The binder covers a patch of beta strands and neighbouring loops on a cupin domain-containing protein from Spirochaetales, a surface that mixes nonpolar side chains, exposed backbone and charged groups. The binder is a helical miniprotein of 85 residues that meets this patch with its first two helices.

Target sequence: MSMNYFFDKDIEAFDLSDKSKRKTIAHGKNLTTCHLYFEAGGIGEPHKHPQTQVTIVLSGRFEFTLNGDTVLLSSGDSVYIPGNAEHSLVCLEKGELIDVFTPEREDLI

Starting binder: SEEQREIARMLIQLMKMKPAGKANEADKELMKLIQDFFQILSELGESEEAREIVLKKVEEFEKKFKGKMSELSKEVLQAIKNAVN

In silico complex, binder last:
């Protein structure tokens, strides 16, 4: 089977906290994709990284902060996060996100 | 609600104090209280039951950390009380 197919049933989640977890899903040298799961009250802690990131909200509601600006994001919304831009979030309603990074995030693989 | 969004923004302010070593024990416990607040509202809605549980948790926090709270922590507690009253 090619290294290009990643089957959800074979991927174990990594617990980030009692209210959040992450699966590293499709990835390669130029891209890492993660599926994130948040309970209400879950936090994406303030941080930054050199990779450019896109976050897509699959469900739920998140108070999202990028470089000090906050917005409410819900299903279908997305955000472009430039490299080294500080970002964070608080989950207001249980939900899920997809994060895509370029280049790869080796620390998440 | 806008009150809930304000509380969420305050939580991020508290979180930013952790890496700088500026978050004391009360600040860290307040972050957990805020997380519980959102979870309680998610599970029970803005019901009388949710209000009673949240206010009891606030009271317990205030008793435990009397005189040890930052100005931001005091603002957060008031915002939580306002959000459920």
């Amino acid at each position: 089977m090619s290294m290009n197919y990643f089957f959800d049933k074979d991927i174990e989640a990594f617990d980030l906290s009692d209210k959040s977890k992450r699966k590293t899903i499709a990835h390669g040298k130029n891209l890492t994709t993660c599926h994130l799961y948040f309970e209400a009250g879950g936090i994406g802690e303030p941080h930054k990284h050199p990779q450019t990131q896109v976050t897509i909200v699959l469900s739920g509601r998140f108070e999202f902060t990028l470089n000090g600006d906050t917005v409410l994001l819900s299903s279908g919304d997305s955000v472009y996060i430039p490299g080294n831009a500080e970002h964070s979030l608080v989950c207001l309603e249980k939900g899920e996100l997809i994060d895509v990074f370029t280049p790869e995030r080796e620390d998440l693989i | 609600s806008e009150e809930q969004r304000e509380i969420a923004r305050m939580l991020i302010q508290l979180m930013k104090m952790k890496p700088a070593g500026k978050a004391n024990e009360a600040d860290k416990e307040l972050m957990k209280l805020i997380q519980d607040f959102f979870q309680i509202l998610s599970e029970l809605g803005e019901s009388e039951e949710a209000r009673e549980i949240v206010l009891k948790k606030v009271e317990e926090f205030e008793k435990k950390f009397k005189g040890k709270m930052s100005e931001l922590s005091k603002e957060v507690l008031q915002a939580i009380k306002n959000a459920v009253n």

Every structure and verdict here comes from computation, and none from an assay. Substitutions are always in the binder, and each variant is made from and compared with the parent sequence, meaning the best design up to that point.

How does the S42N variant compare with the parent sequence in affinity for the target?

Result: It is predicted to outperform the parent. On helix 2, serine only grazes the target's A40. The longer asparagine rests against A40 and hydrogen bonds to the backbone of target K94, so the extra reach of its amide probably explains the gain. S42N is carried forward.

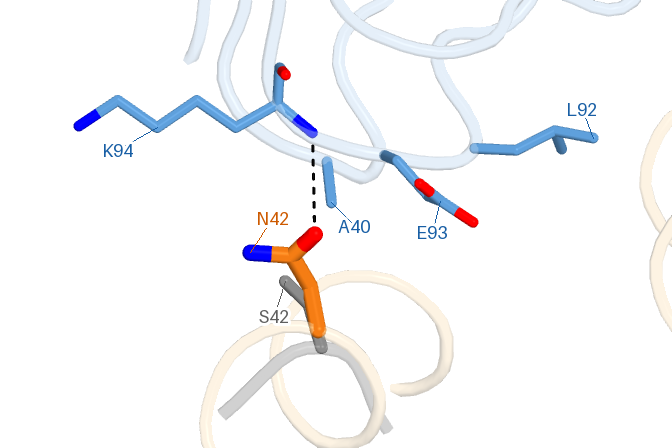
S42N beside target A40, L92, E93 and K94, with the old side chain gray, the new one orange and target residues blue. These views use one predicted model apiece and draw its polar contacts as dashes; the text counts only contacts that most of the models share.

Does K16E retain, exceed or fall short of the parent's binding?

Result: It is predicted to retain it. The helix 1 lysine lies against target P46 and forms a salt bridge with E86, whereas glutamate just brushes P46 and T65. Nearby contacts shift, with binder I12 gaining target E63 and T65, which may offset the lost bridge. The parent stays.

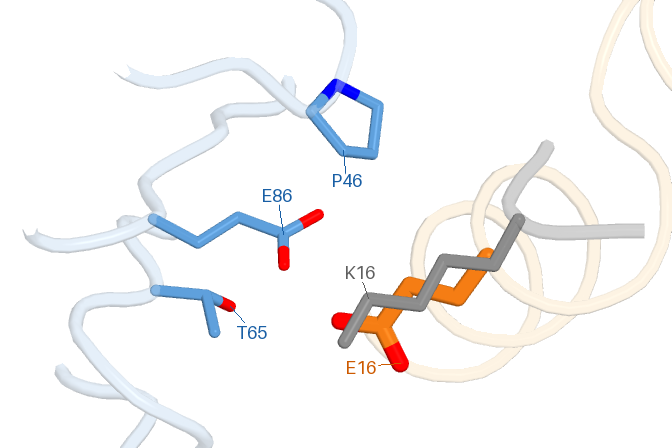
K16E with target P46, T65 and E86.

What happens to binding in the M15F+F38V variant?

Result: It likely drops sharply. In the parent, M15 on helix 1 touches target I43 and E45, while F38 on helix 2 covers A40, G41, V90 and L92. The model cannot place the variant reliably. A rigid ring at 15 may crowd the interface and a valine at 38 may leave a gap, but their effects cannot be separated.

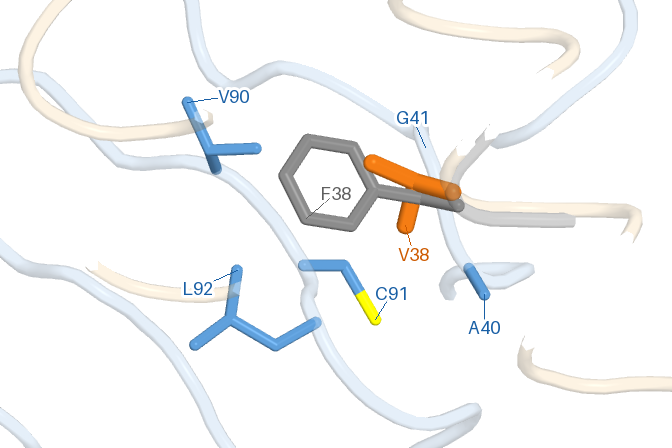
F38V laid onto the parent's pose, near target A40, G41, V90 and L92.

How does R9L measure up to the parent in affinity?

Result: It is predicted to fall short. The helix 1 arginine touches target T70 and forms a salt bridge with E63. Leucine keeps only T70, and several neighbouring contacts rearrange. Taking a positive partner away from this acidic residue is the likely cost.

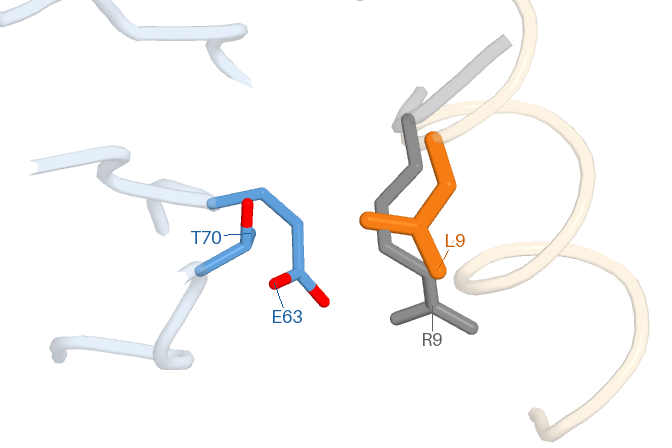
R9L with target E63 and T70.

Does L11R keep, surpass or fall below the parent's binding?

Result: It falls far below it in the prediction. The helix 1 leucine sits against target I43 and V90, and with arginine there the model finds no dependable way to dock the binder. Burying a charge against these nonpolar side chains is presumably too costly.

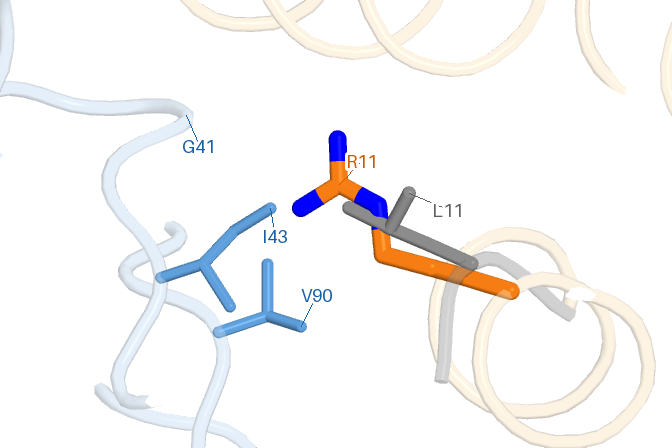
L11R laid onto the parent's pose, near target G41, I43 and V90.

What does P19K do to binding?

Result: It likely goes up. The proline, in helix 1, has no lasting contact with the target, while lysine hydrogen bonds to the backbone of target P46. Removing a proline may also steady the helix. Binder Q39 loses its packing against the target's own K19, evidently at little cost. P19K joins the parent sequence.

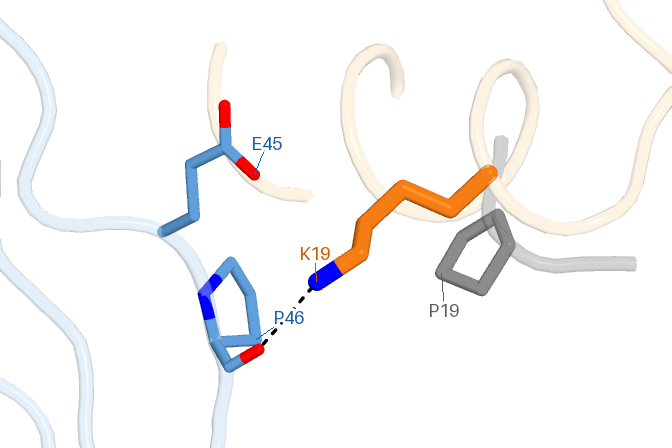
P19K with target E45 and P46.

How does R5N compare with the parent in affinity?

Result: It is predicted to fall far short. Early in helix 1, the arginine lies against target E63 and L72 and pairs its charge with E63. Asparagine still touches E63 but gives up both the salt bridge and L72, suggesting that this position needs length, positive charge or both.

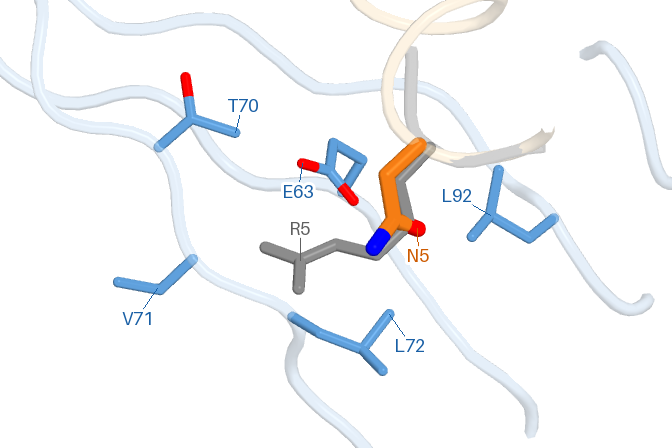
R5N with target E63, T70 and L72.

Does L11M+E43D retain, exceed or fall short of the parent's binding?

Result: It is predicted to exceed it. Methionine meets target I43 and V90 just as leucine does, and neither acid at binder position 43, on helix 2, engages the target. Elsewhere, binder A8 gains target L92, I12 gains E63 and K18 bridges to E45, while R5, M15 and K16 shed some packing. A flexible methionine may let the helix settle differently, but neither substitution is tested alone, so neither can take the credit. Both are carried forward.

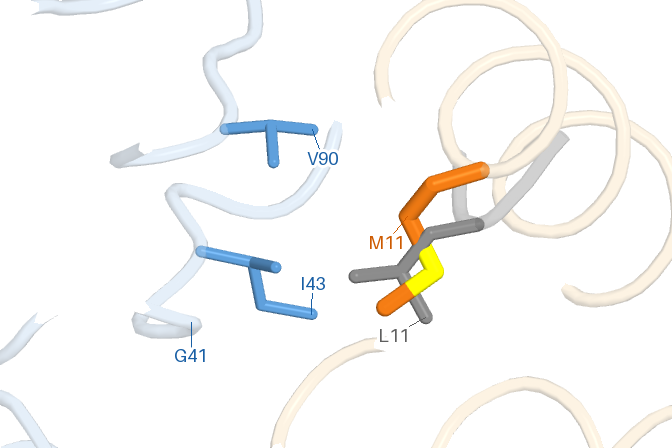
L11M with target G41, I43 and V90.

What happens to binding with F61H?

Result: It likely stays put. Position 61 is on helix 3, where neither ring reaches the target, so the interface has little reason to change. The parent is kept.

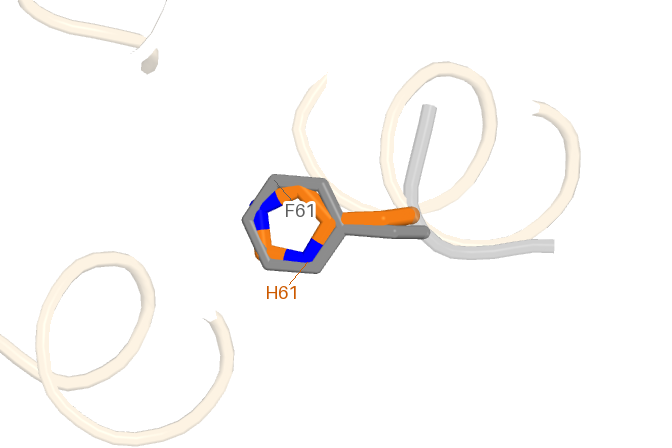
F61H, with no target residue close enough to draw.

How does K16H stand against the parent in affinity?

Result: It is predicted to match it closely. In the current parent, K16 no longer holds a consistent contact with the target. Histidine leans on target P46, but this brings no clear gain and is not adopted.

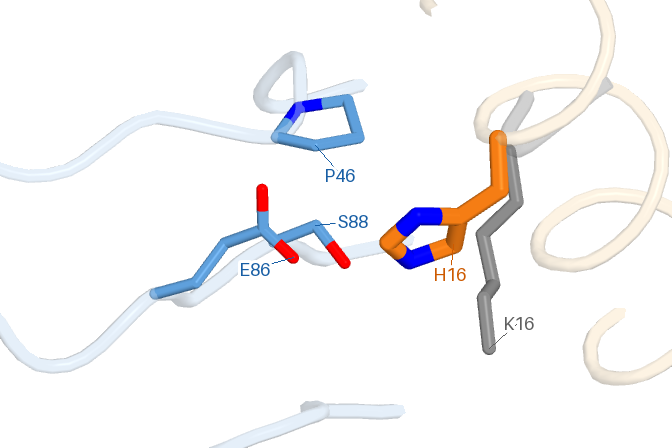
K16H with target P46, E86 and S88.

Does K19R keep, surpass or fall below the parent's binding?

Result: It is predicted to fall below it. The binder's lysine now rests on target P46 and forms a salt bridge with E86. Arginine keeps both and adds a hydrogen bond to the P46 backbone, so the local contacts do not explain the decline. Further along helix 1, however, A8 loses target L92 and I12 loses E63 and V90, hinting that the bulkier group shifts the helix.

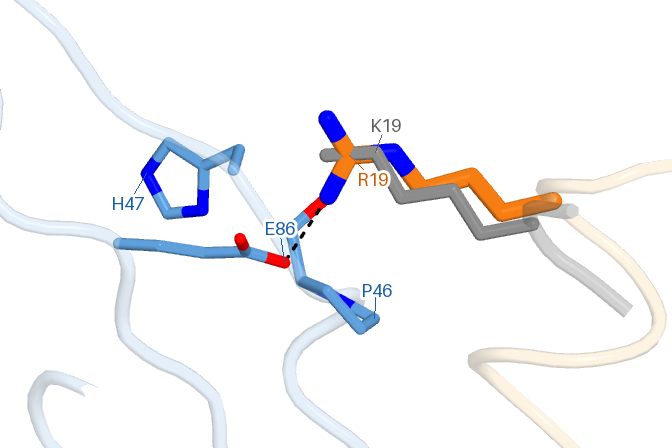
K19R with target P46, H47 and E86.

What does Q4E do to binding?

Result: It likely holds steady. Near the start of helix 1, glutamine only skims target R61 and L92. Glutamate forms a salt bridge with R61, but a pair at the rim probably competes with water and adds little. The parent is unchanged.

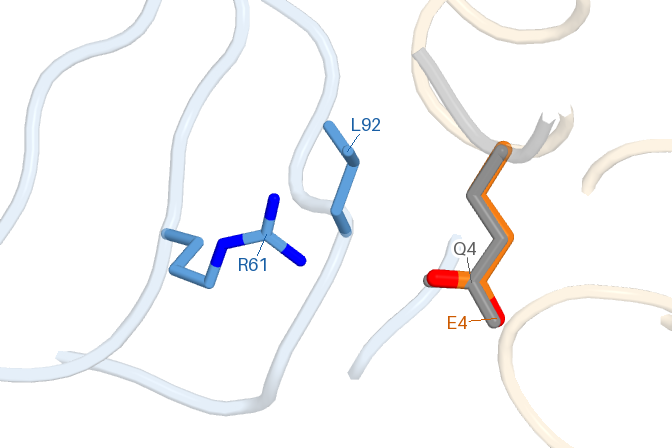
Q4E with target R61 and L92.

How does F38N compare with the parent in affinity?

Result: It is predicted to fall short. The phenylalanine ring spreads over target A40, G41 and L92, while asparagine reaches only G41. Binder A8, R9 and I12 lose packing as well. A small polar side chain seems unable to cover this shallow, largely nonpolar spot.

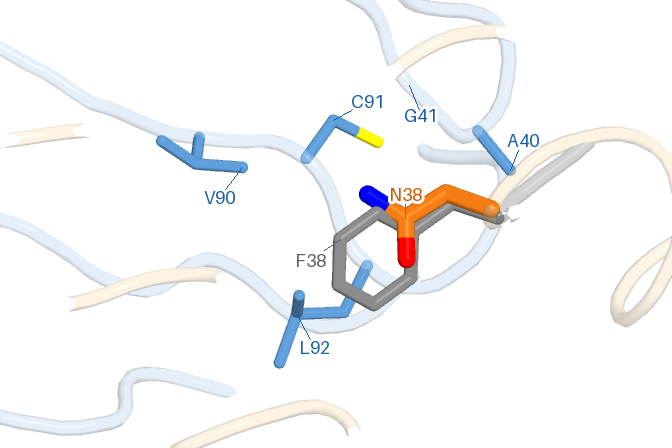
F38N with target A40, G41, V90 and L92.

Does K16H+A20E retain, exceed or fall short of the parent's binding?

Result: It is predicted to retain it. Unlike the parent's lysine, the histidine touches target P46, and this time it also hydrogen bonds to E86. Position 20, further along helix 1, stays clear of the target as alanine or glutamate. The outcome resembles K16H alone, and neither substitution is kept.

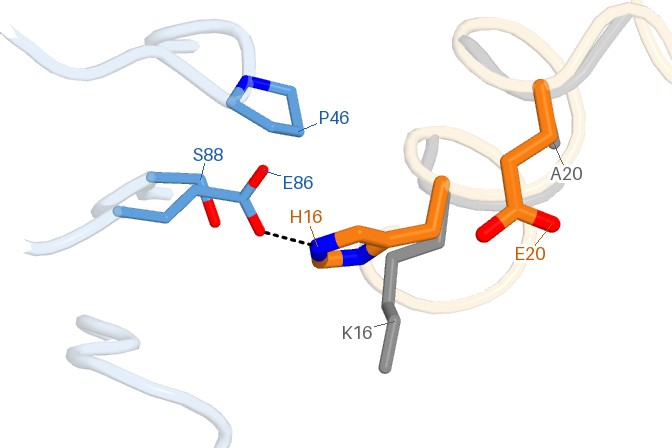
The K16H+A20E variant, with target P46, E86 and S88.

What happens to binding with K68Q?

Result: It likely stays where it is. This binder loop position makes no regular contact with the target as lysine or glutamine, so its charge appears unimportant. The parent stands.

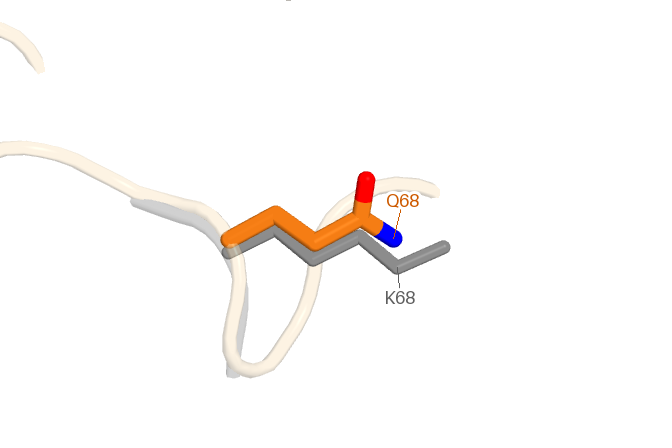
K68Q, with no target residue near enough to show.

How does I53K measure up to the parent in affinity?

Result: The two are predicted to be nearly equal. The substitution puts a charge in place of a nonpolar side chain on helix 3, but neither residue meets the target. It is not carried forward.

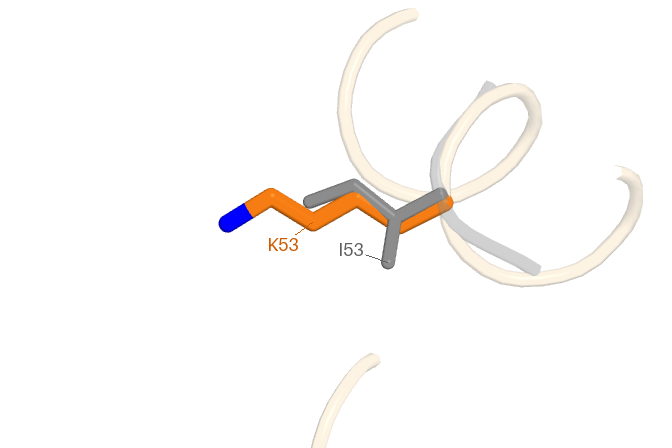
I53K, with no target residue within drawing range.

Does S1R keep, surpass or fall below the parent's binding?

Result: It is predicted to keep it. The binder's first residue, a serine, hardly reaches target R61. Arginine brings a like charge close to R61, but a mobile chain end can probably absorb the repulsion. The parent remains.

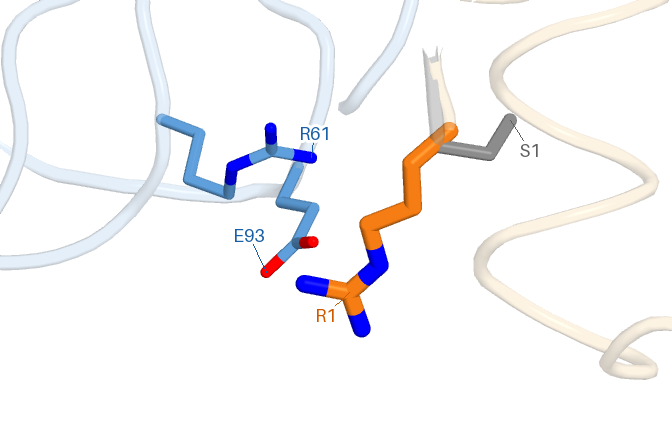
S1R with target R61 and E93.

What does A8K+N42R do to binding?

Result: It likely falls steeply. In the parent, A8 on helix 1 nestles against target E63, V90 and L92, and N42 touches A40 and bonds to the K94 backbone. The variant yields no trustworthy bound structure. Lysine may not fit where alanine does, and arginine may spoil the backbone bond, but either or both could be responsible.

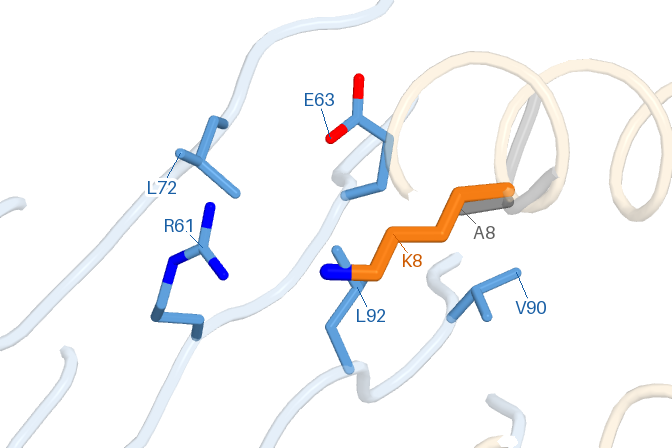
A8K laid onto the parent's pose, near target E63, V90 and L92.

The best design overall carries L11M, P19K, S42N and E43D. It is predicted to bind far better than the starting binder, and its interface is modelled with confidence.

Final binder: SEEQREIARMMIQLMKMKKAGKANEADKELMKLIQDFFQILNDLGESEEAREIVLKKVEEFEKKFKGKMSELSKEVLQAIKNAVN

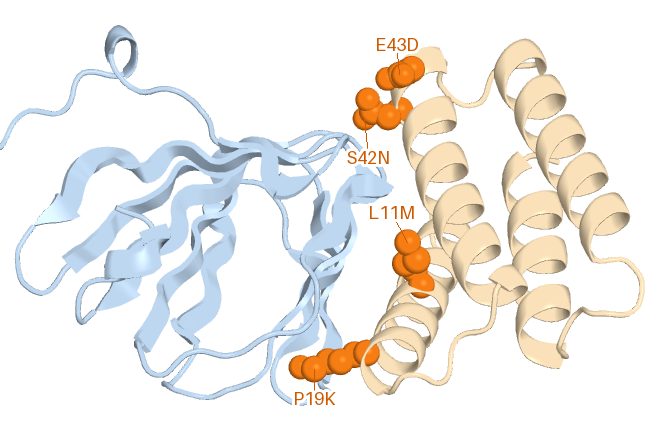
The whole final complex, with the target pale blue, the binder pale orange and side chains that differ from the start as orange spheres.

For this target, the predictions favor a nonpolar centre over its I43, V90 and L92. Binder A8, M11, I12 and M15 supply it from helix 1, and F38 extends it across target A40 and G41. Position 11 suits a nonpolar chain such as methionine or leucine, and 38 does better with its aromatic ring than with a small amide. Alanine at 8 and methionine at 15 are the cautious choices, although each is changed only alongside another substitution.

Around that centre, the predictions favor positive charges facing the target's acids: arginines at 5 and 9 for E63, and lysine rather than proline or arginine at 19 for P46 and E86. Asparagine at 42 is favored for reaching the backbone of target K94. The final model also has binder K18 paired with target E45, and Q35 and Q39 hydrogen bonded to the target's G41 backbone and K19 respectively, though no variant tests these.

The changes to avoid, by these predictions, are a charge at 11, shorter neutral residues at 5 or 9, a small polar residue at 38, and the pairs M15F+F38V and A8K+N42R. The substitutions tried at binder positions 1, 4, 16, 20, 53, 61 and 68 make little predicted difference, even where they add a contact at the rim.